# Shaping a helical minibinder to lipopolysaccharide heptosyltransferase II

A tryptophan in a loop near the N-terminus marks this site on lipopolysaccharide heptosyltransferase II from a Burkholderiaceae bacterium. Its indole ring lies just ahead of a largely nonpolar helical surface with charged residues at the margins. The binder examined here was a three-helix miniprotein of 64 residues. All structures and binding outcomes came from computational prediction, and none was measured.

Target sequence: MPRILVIAPHWIGDAVMSLPLITLIHNRFPNSSIDVLCTPWVGPIYRACPEMTSIIEHDFQHGALQWGLRRSIAQELKRQDYEMAFVLPNSFKSALIPWLAKIPKRIGYQGEFRFGLINLSLPNPSRHVRTPMIEHYAKLVEGLNPNSGSKKSSSASLND

Starting binder sequence: MTEEEKEEKFKKEMNKEAKKEFKKAKSKRELREIIVKIARDFSRDEEKGERLLRFLRERFFRRR

In silico complex, binder last:
């Protein structure tokens, strides 16, 4: 049974807008467990979500690295053998726990200075393009993407 | 004040208000009502918010 981790956004509005992604993950992996790592104030949003298995709450402060806390959480999560993590925030620090926990598939958008922390990355939209957050999060399931199985890049050649 | 600073301040205030409301909730139904209220506040400025509200109504209230 696959174990899947979701790294939640810090803000409650963003967390609400992430709920369609949770449904998409469940639909793709219906026999998986889906756990969320979040702050206590967004935890209730995920407790209302029928697809969630566990909600892991820690008091992350906005803008703070909290390296020691993140390292200790990662050590605890490493024992859970998660197969993948969806990293919803774009910050460097949001990718630390999945990376330290040795989660093999770490899906997220490309971010400043986090190359390598995320290994199944999607390009961030240009700063002049406004993508609705609902679609932005939902697109993360494409990061599992075996575009290797898709002919888009192979048929595109260089001119596309 | 920049637009980013205004947005961050708004998000901080929403977090504070939601924290108070979630503490009062005694049931999953009350949690879901709060979540829909949050989504409505976000969607009043954008047409895409109707998609979120439709999704939430279907997910939270379609199955008993």
């Amino acid at each position: 049974m696959p174990r899947i981790l979701v790294i939640a956004p810090h803000w409650i509005g963003d967390a609400v807008m992430s709920l369609p992604l949770i449904t998409l993950i469940h639909n793709r992996f219906p026999n998986s467990s889906i756990d969320v790592l979040c702050t206590p104030w967004v935890g209730p949003i995920y407790r209302a979500c029928p697809e969630m298995t566990s909600i892991i709450e820690h008091d992350f402060q906005h803008g703070a690295l909290q390296w020691g806390l993140r390292r200790s959480i990662a050590q605890e999560l490493k024992r859970q053998d998660y197969e993948m993590a969806f990293v919803l925030p774009n910050s460097f620090k949001s990718a630390l726990i999945p990376w330290l926990a040795k989660i093999p598939k770490r899906i997220g958008y490309q971010g400043e200075f986090r190359f390598g922390l995320i290994n199944l990355s999607l390009p961030n939209p240009s700063r002049h393009v406004r993508t609705p957050m609902i679609e932005h999060y939902a697109k993360l399931v494409e990061g599992l993407n075996p575009n290797s199985g898709s002919k888009k890049s192979s048929s595109a050649s260089l001119n596309d | 004040m920049t637009e980013e600073e205004k947005e961050e301040k708004f998000k901080k205030e929403m977090n504070k208000e939601a924290k108070k409301e979630f503490k009062k909730a005694k049931s999953k139904r009350e949690l879901r009502e709060i979540i829909v209220k949050i989504a409505r506040d976000f969607s009043r400025d954008e047409e895409k918010g109707e998609r979120l509200l439709r999704f939430l109504r279907e997910r939270f209230f379609r199955r008993r």

In the starting model, binder helix 1 lay against target W11 and I12. Helix 2 covered target G13, V16, M17, I45 and A48, while helix 3 crossed target L19, P20 and T23 and formed salt bridges with E51 and E135. Each mutant was made from, and compared with, the best design so far, called the template.

## K12→R

K12→R was evaluated for its effect on binding, and the prediction was neutral. The lysine in binder helix 1 had rested against target W11, and arginine did the same. Both offer an aromatic ring a long aliphatic stem ending in a positive charge, which probably made them interchangeable. The template kept lysine.

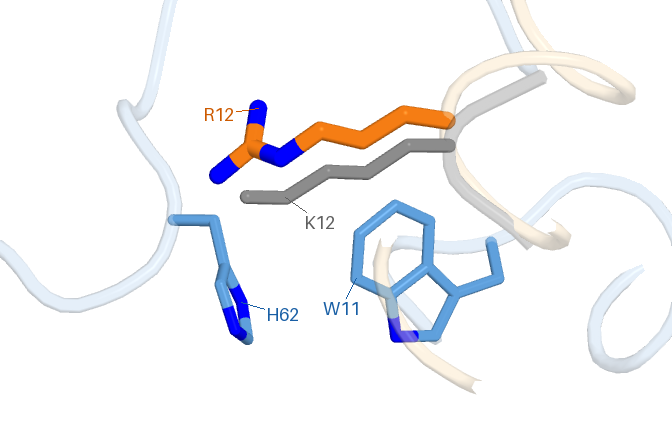
K12→R near target W11 and H62, with the old side chain in gray, the new one in orange and target residues in blue. In every panel, a dashed line is a polar contact in that particular model; the discussion ignores those that don't recur across predictions.

## E8→G + F22→K + R32→Q

This combination was predicted to be strongly unfavorable for binding and was discarded. In the template, binder E8 touched target W11 and hydrogen-bonded to H62, binder F22 lay on target P44 and I45, and binder R32 hydrogen-bonded to the backbone of target A48. The mutant could not be placed reliably on the target. Removing a side chain, putting a charge on a nonpolar patch and shortening a hydrogen-bond donor were all plausible costs, but their shares could not be separated.

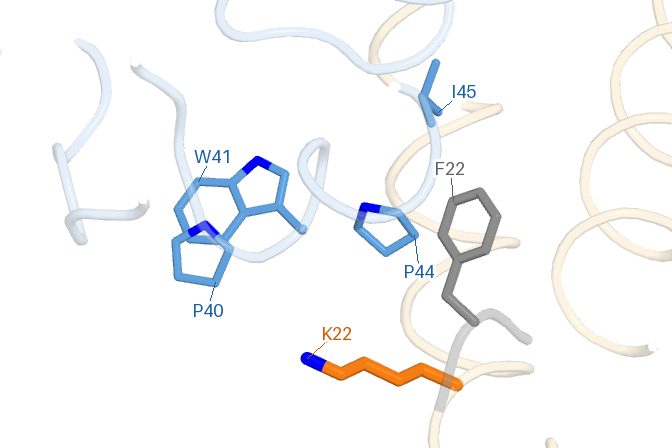
F22→K laid onto the template's pose, with target P40, W41, P44 and I45.

## A18→G

In the A18→G mutant, predicted recognition of the target was improved, and it became the template. The alanine in binder helix 1 had contacted target I12, which glycine only grazed. Elsewhere, binder I38 reached target V16 and binder E4 paired with target R127, while binder R59 lost contact with target P50. Glycine usually costs a helix some stability, but removing the methyl group may have let the binder settle more comfortably around I12.

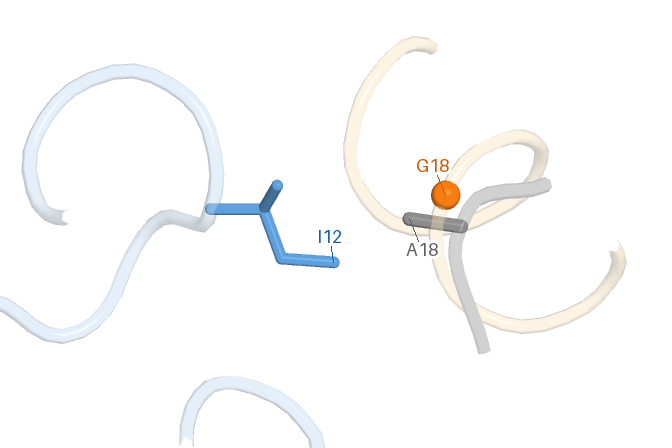
A18→G beside target I12.

## K11→W + N15→I + L52→I

These changes were assessed together, and the computed verdict was strongly unfavorable. Binder K11 had lain along target W11 and formed a salt bridge with D14. Binder N15 had hydrogen-bonded to the backbone of target I12, and binder L52, in helix 3, had met target P20 and I134. No dependable bound arrangement emerged, and the template was kept. Tryptophan and isoleucine side chains cannot reproduce those polar pairings, though no single change could be blamed.

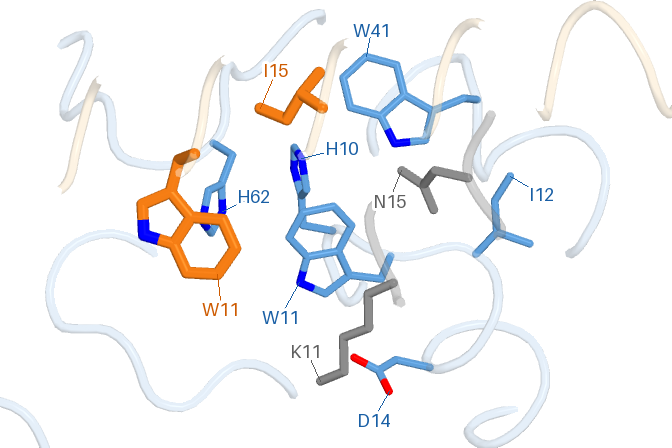
N15→I and K11→W laid onto the template's pose, with target H10, W11, I12, D14, W41 and H62.

## E8→W

E8→W was predicted to be neutral for binding and was not retained. The glutamate in binder helix 1 had touched target W11 and hydrogen-bonded to H62, whereas the new indole merely brushed W11. Binder L31 gained contact with target A48, and the bridge from binder E4 to target R127 disappeared. A second aromatic ring helps only if it can lie well against the first, and this one apparently could not.

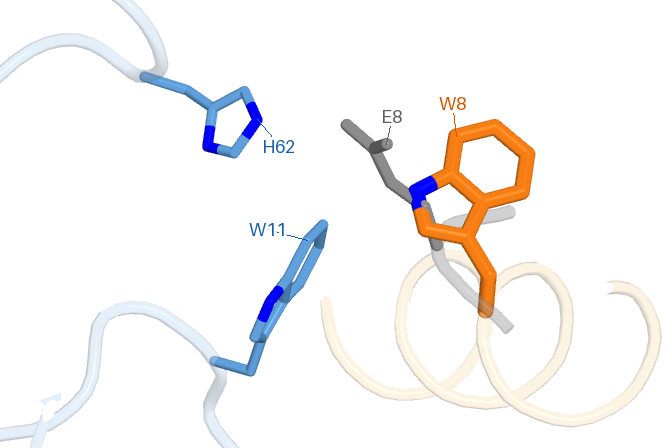
E8→W near target W11 and H62.

## R59→K

With R59→K, modelled recognition was better than in the template, and the change was carried forward. The arginine in binder helix 3 had formed a salt bridge with target E51. Lysine preserved it while also hydrogen-bonding to target T23 and touching C49. Binder L31 reached target R47 and binder F60 reached target L19, although the bridge from binder E4 to target R127 was lost. The compact ammonium group probably fitted between T23 and E51 better than the broad guanidinium.

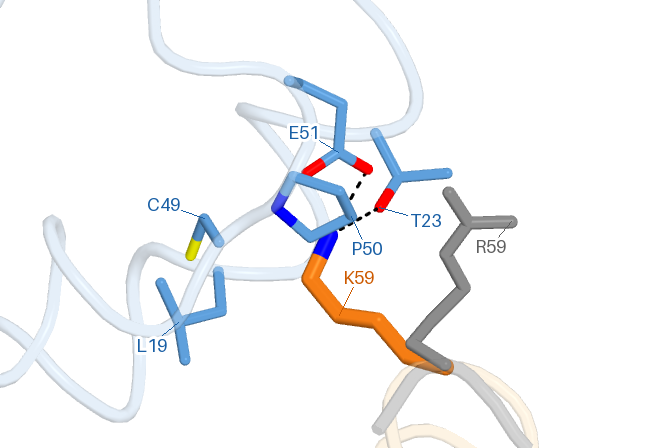
R59→K among target L19, T23, C49, P50 and E51.

## N15→D

When N15→D was evaluated, the expected effect on binding was neutral, so the template stood. Like asparagine, aspartate in binder helix 1 nestled against target W11 and I12 and hydrogen-bonded to the I12 backbone. Nearby, binder E8 lost its hydrogen bond to target H62. The two side chains are similar in shape and each carries an oxygen able to accept a bond from a backbone amide, which may explain their equivalence.

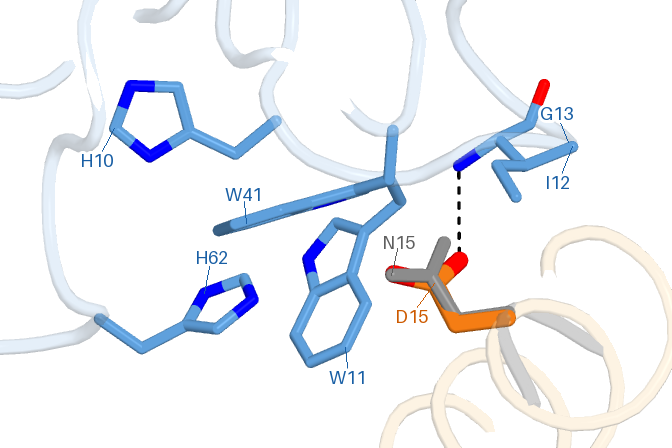
N15→D with target H10, W11, I12, G13, W41 and H62.

## E8→L + N15→D + D41→K

This set was predicted to be favorable for binding, and all three changes entered the template. At binder position 8, leucine exchanged glutamate's hydrogen bond to target H62 for nonpolar contact with W11. Binder D15 maintained the contacts of asparagine, and position 41, in helix 2, had no persistent partner as either aspartate or lysine. A salt bridge also appeared between binder E7 and target R130. Since N15→D alone had been neutral, the gain may have come from the leucine, the charge reversal or the changes acting together.

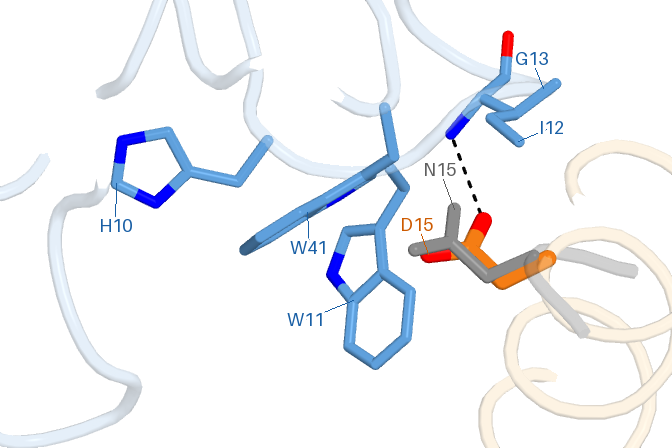
N15→D, one of this mutant's changes, with target H10, W11, I12, G13 and W41.

## E33→K

In the E33→K mutant, predicted recognition was about equal to that of the template, which was left unchanged. Neither glutamate nor lysine at this position in binder helix 2 engaged the target consistently, so the charge reversal probably had little to act on. Binder K59 lost its contact with target C49 at no evident cost.

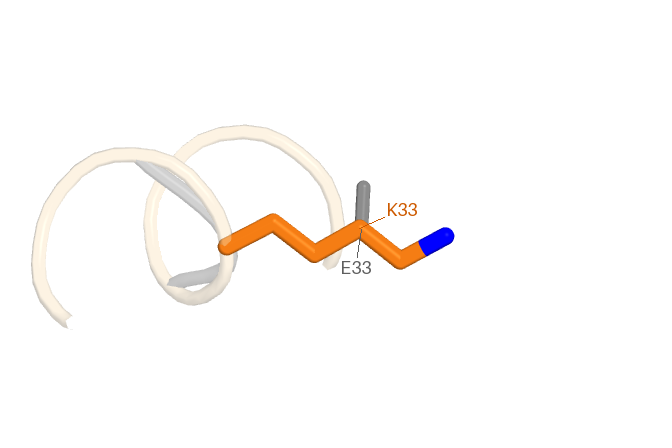
E33→K, with no target residue close enough to be drawn.

## R32→Y

R32→Y was tested for its effect on binding, and the prediction was unfavorable. The arginine in binder helix 2 had both rested on target A48 and hydrogen-bonded to its backbone. Tyrosine only skimmed that residue. Binder F60 also lost target L19, although binder L52 gained target M17. A rigid ring seemed a poor substitute for a flexible donor able to reach the backbone, and arginine stayed.

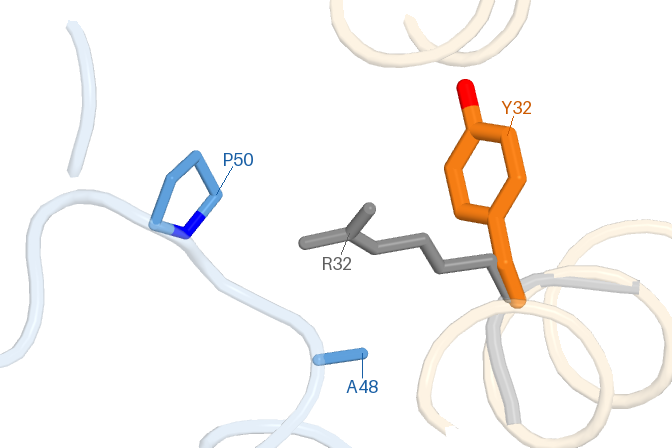
R32→Y near target A48 and P50.

## D15→P

D15→P was computed to be strongly unfavorable for binding and was dropped. The aspartate had sat against target W11 and I12, hydrogen-bonded to the I12 backbone. With proline, the model found no trustworthy placement for the binder. Proline has neither a polar side chain nor an amide hydrogen, so it probably both removed that bond and distorted binder helix 1 where it met the tryptophan loop.

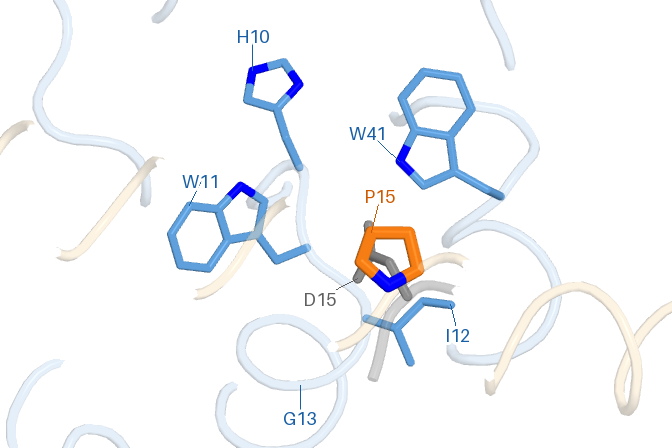
D15→P laid onto the template's pose, with target H10, W11, I12, G13 and W41.

## M14→F

For M14→F, predicted recognition was poorer than in the template, which kept methionine. That side chain, in binder helix 1, had made only glancing contact with target I12 and G13, and phenylalanine made only glancing contact with I12. Binder I38, however, lost its contact with target V16. The bulkier, stiffer ring may have disturbed the fit of neighboring helix 2 while adding little of its own.

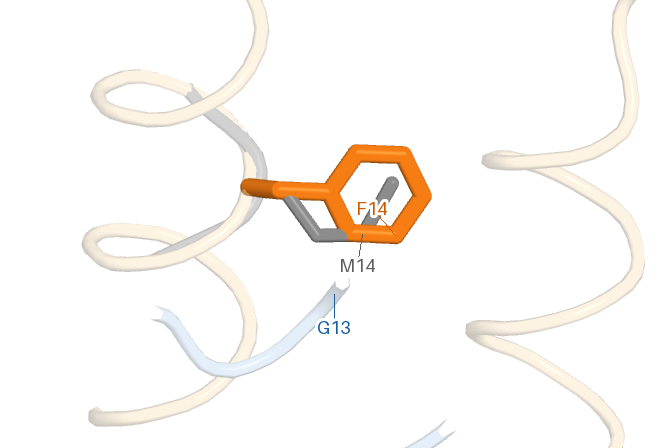
M14→F near target G13.

## A39→G

A39→G was evaluated next, and its predicted effect was favorable, making it the template. The alanine in binder helix 2 had grazed target V16, and glycine made no lasting contact. The gains lay in helix 3, where binder L52 reached target M17 and binder L56 reached V16, though binder K59 lost target C49. Removing the methyl group may have made room for these leucines to close onto the target helix.

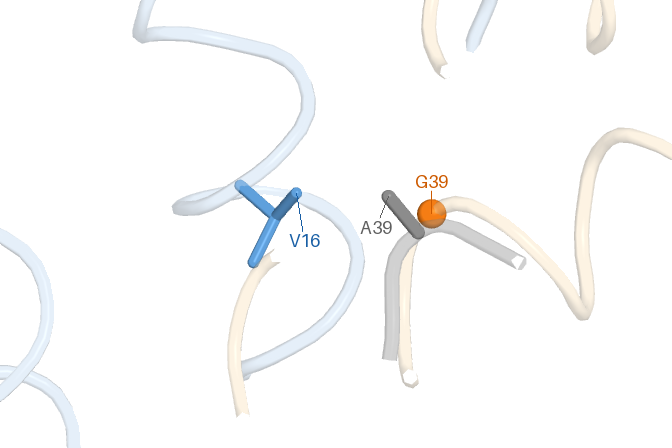
A39→G beside target V16.

## F42→I

F42→I was predicted to be neutral for binding and was not adopted. The phenylalanine in binder helix 2 had covered target G13 and M17. Isoleucine covered both and also reached V16, while binder E46 gained contact with target P132. This patch appeared to accept either aromatic or aliphatic bulk, and the added contacts brought no predicted advantage.

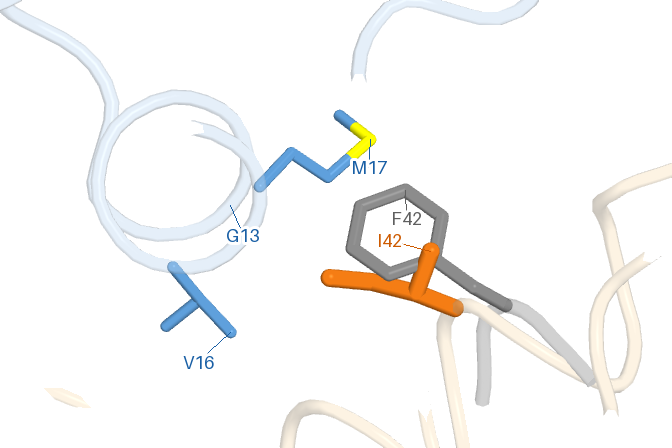
F42→I with target G13, V16 and M17.

## K23→E

In the K23→E mutant, modelled recognition roughly matched that of the template, and lysine was retained. This position in binder helix 1 had no regular contact with the target before or after, which probably explains its indifference to charge.

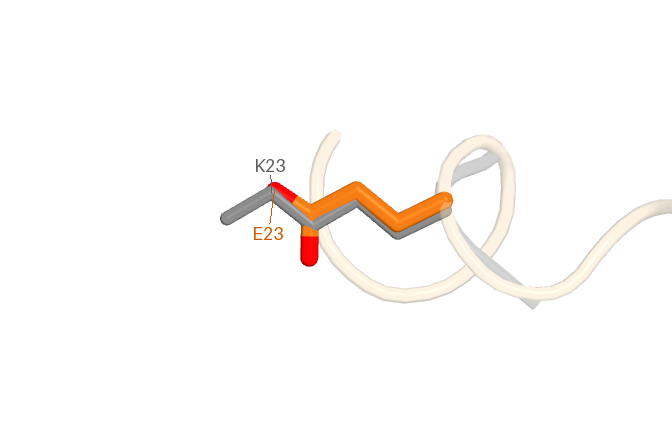
K23→E, with no target residue near enough to be shown.

## F55→V

F55→V was assessed for its effect on binding, and the computed result was unfavorable. The phenylalanine in binder helix 3 had spanned target L19, P20, T23 and I134, whereas valine reached only P20. Binder K59 picked up target L19 and C49, but binder L56 lost target V16. Valine was probably too small to cover this broad surface, and the template kept phenylalanine.

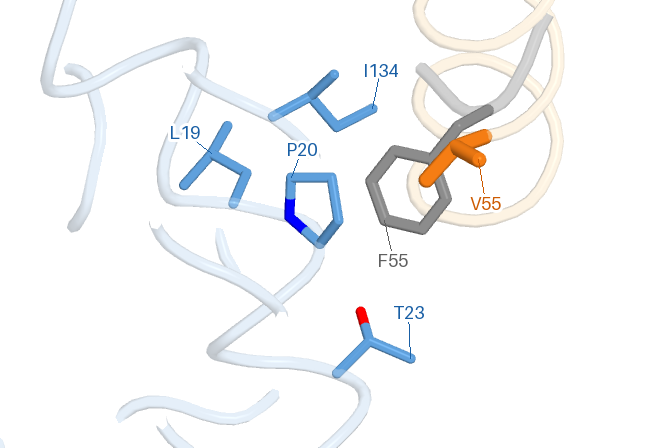
F55→V with target L19, P20, T23 and I134.

## The resulting design

The best design overall carried E8→L + N15→D + A18→G + A39→G + D41→K + R59→K. Its predicted binding was far better than that of the starting design, and its interface was modelled with confidence.

Final binder sequence: MTEEEKELKFKKEMDKEGKKEFKKAKSKRELREIIVKIGRKFSRDEEKGERLLRFLREKFFRRR

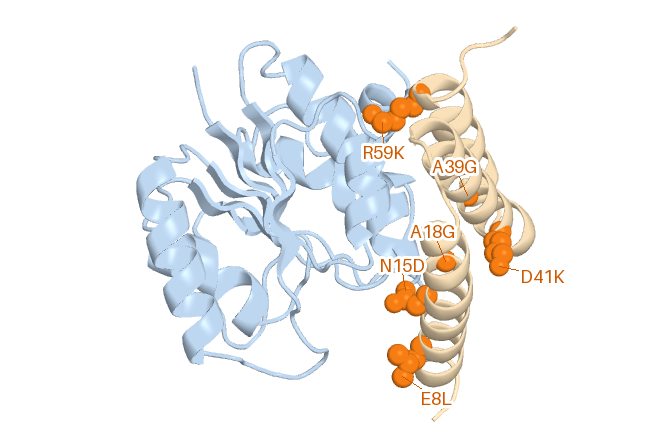
The final complex, with the target in pale blue, the binder in pale orange and side chains that differ from the start as orange spheres.

## What the target asks of a binder

At the tryptophan loop, the predictions favored surrounding target W11 with the aliphatic parts of binder L8, K11 and K12, with arginine serving equally at 12. Binder K11 also paired with target D14. Position 15 was suited by asparagine or aspartate, each able to hydrogen-bond to the backbone of target I12.

Across the nonpolar center, the models favored a large ring at binder 55 and either phenylalanine or isoleucine at 42. Binder F22, L31, I35, I38, L52, L56 and F60 completed the cover, though none was varied alone. Glycine was preferred to alanine at 18 and 39, apparently because it let larger side chains approach the target.

At the rim, the favored design used flexible cations: binder R32 at the backbone of target A48, binder R51 at target E135, and binder K59 between target T23 and E51. Charge reversal at binder 23 or 33, away from the target, made little predicted difference. The predictions argued against proline at 15, phenylalanine at 14, tyrosine at 32, valine at 55, and replacing several established interface side chains at once with dissimilar ones.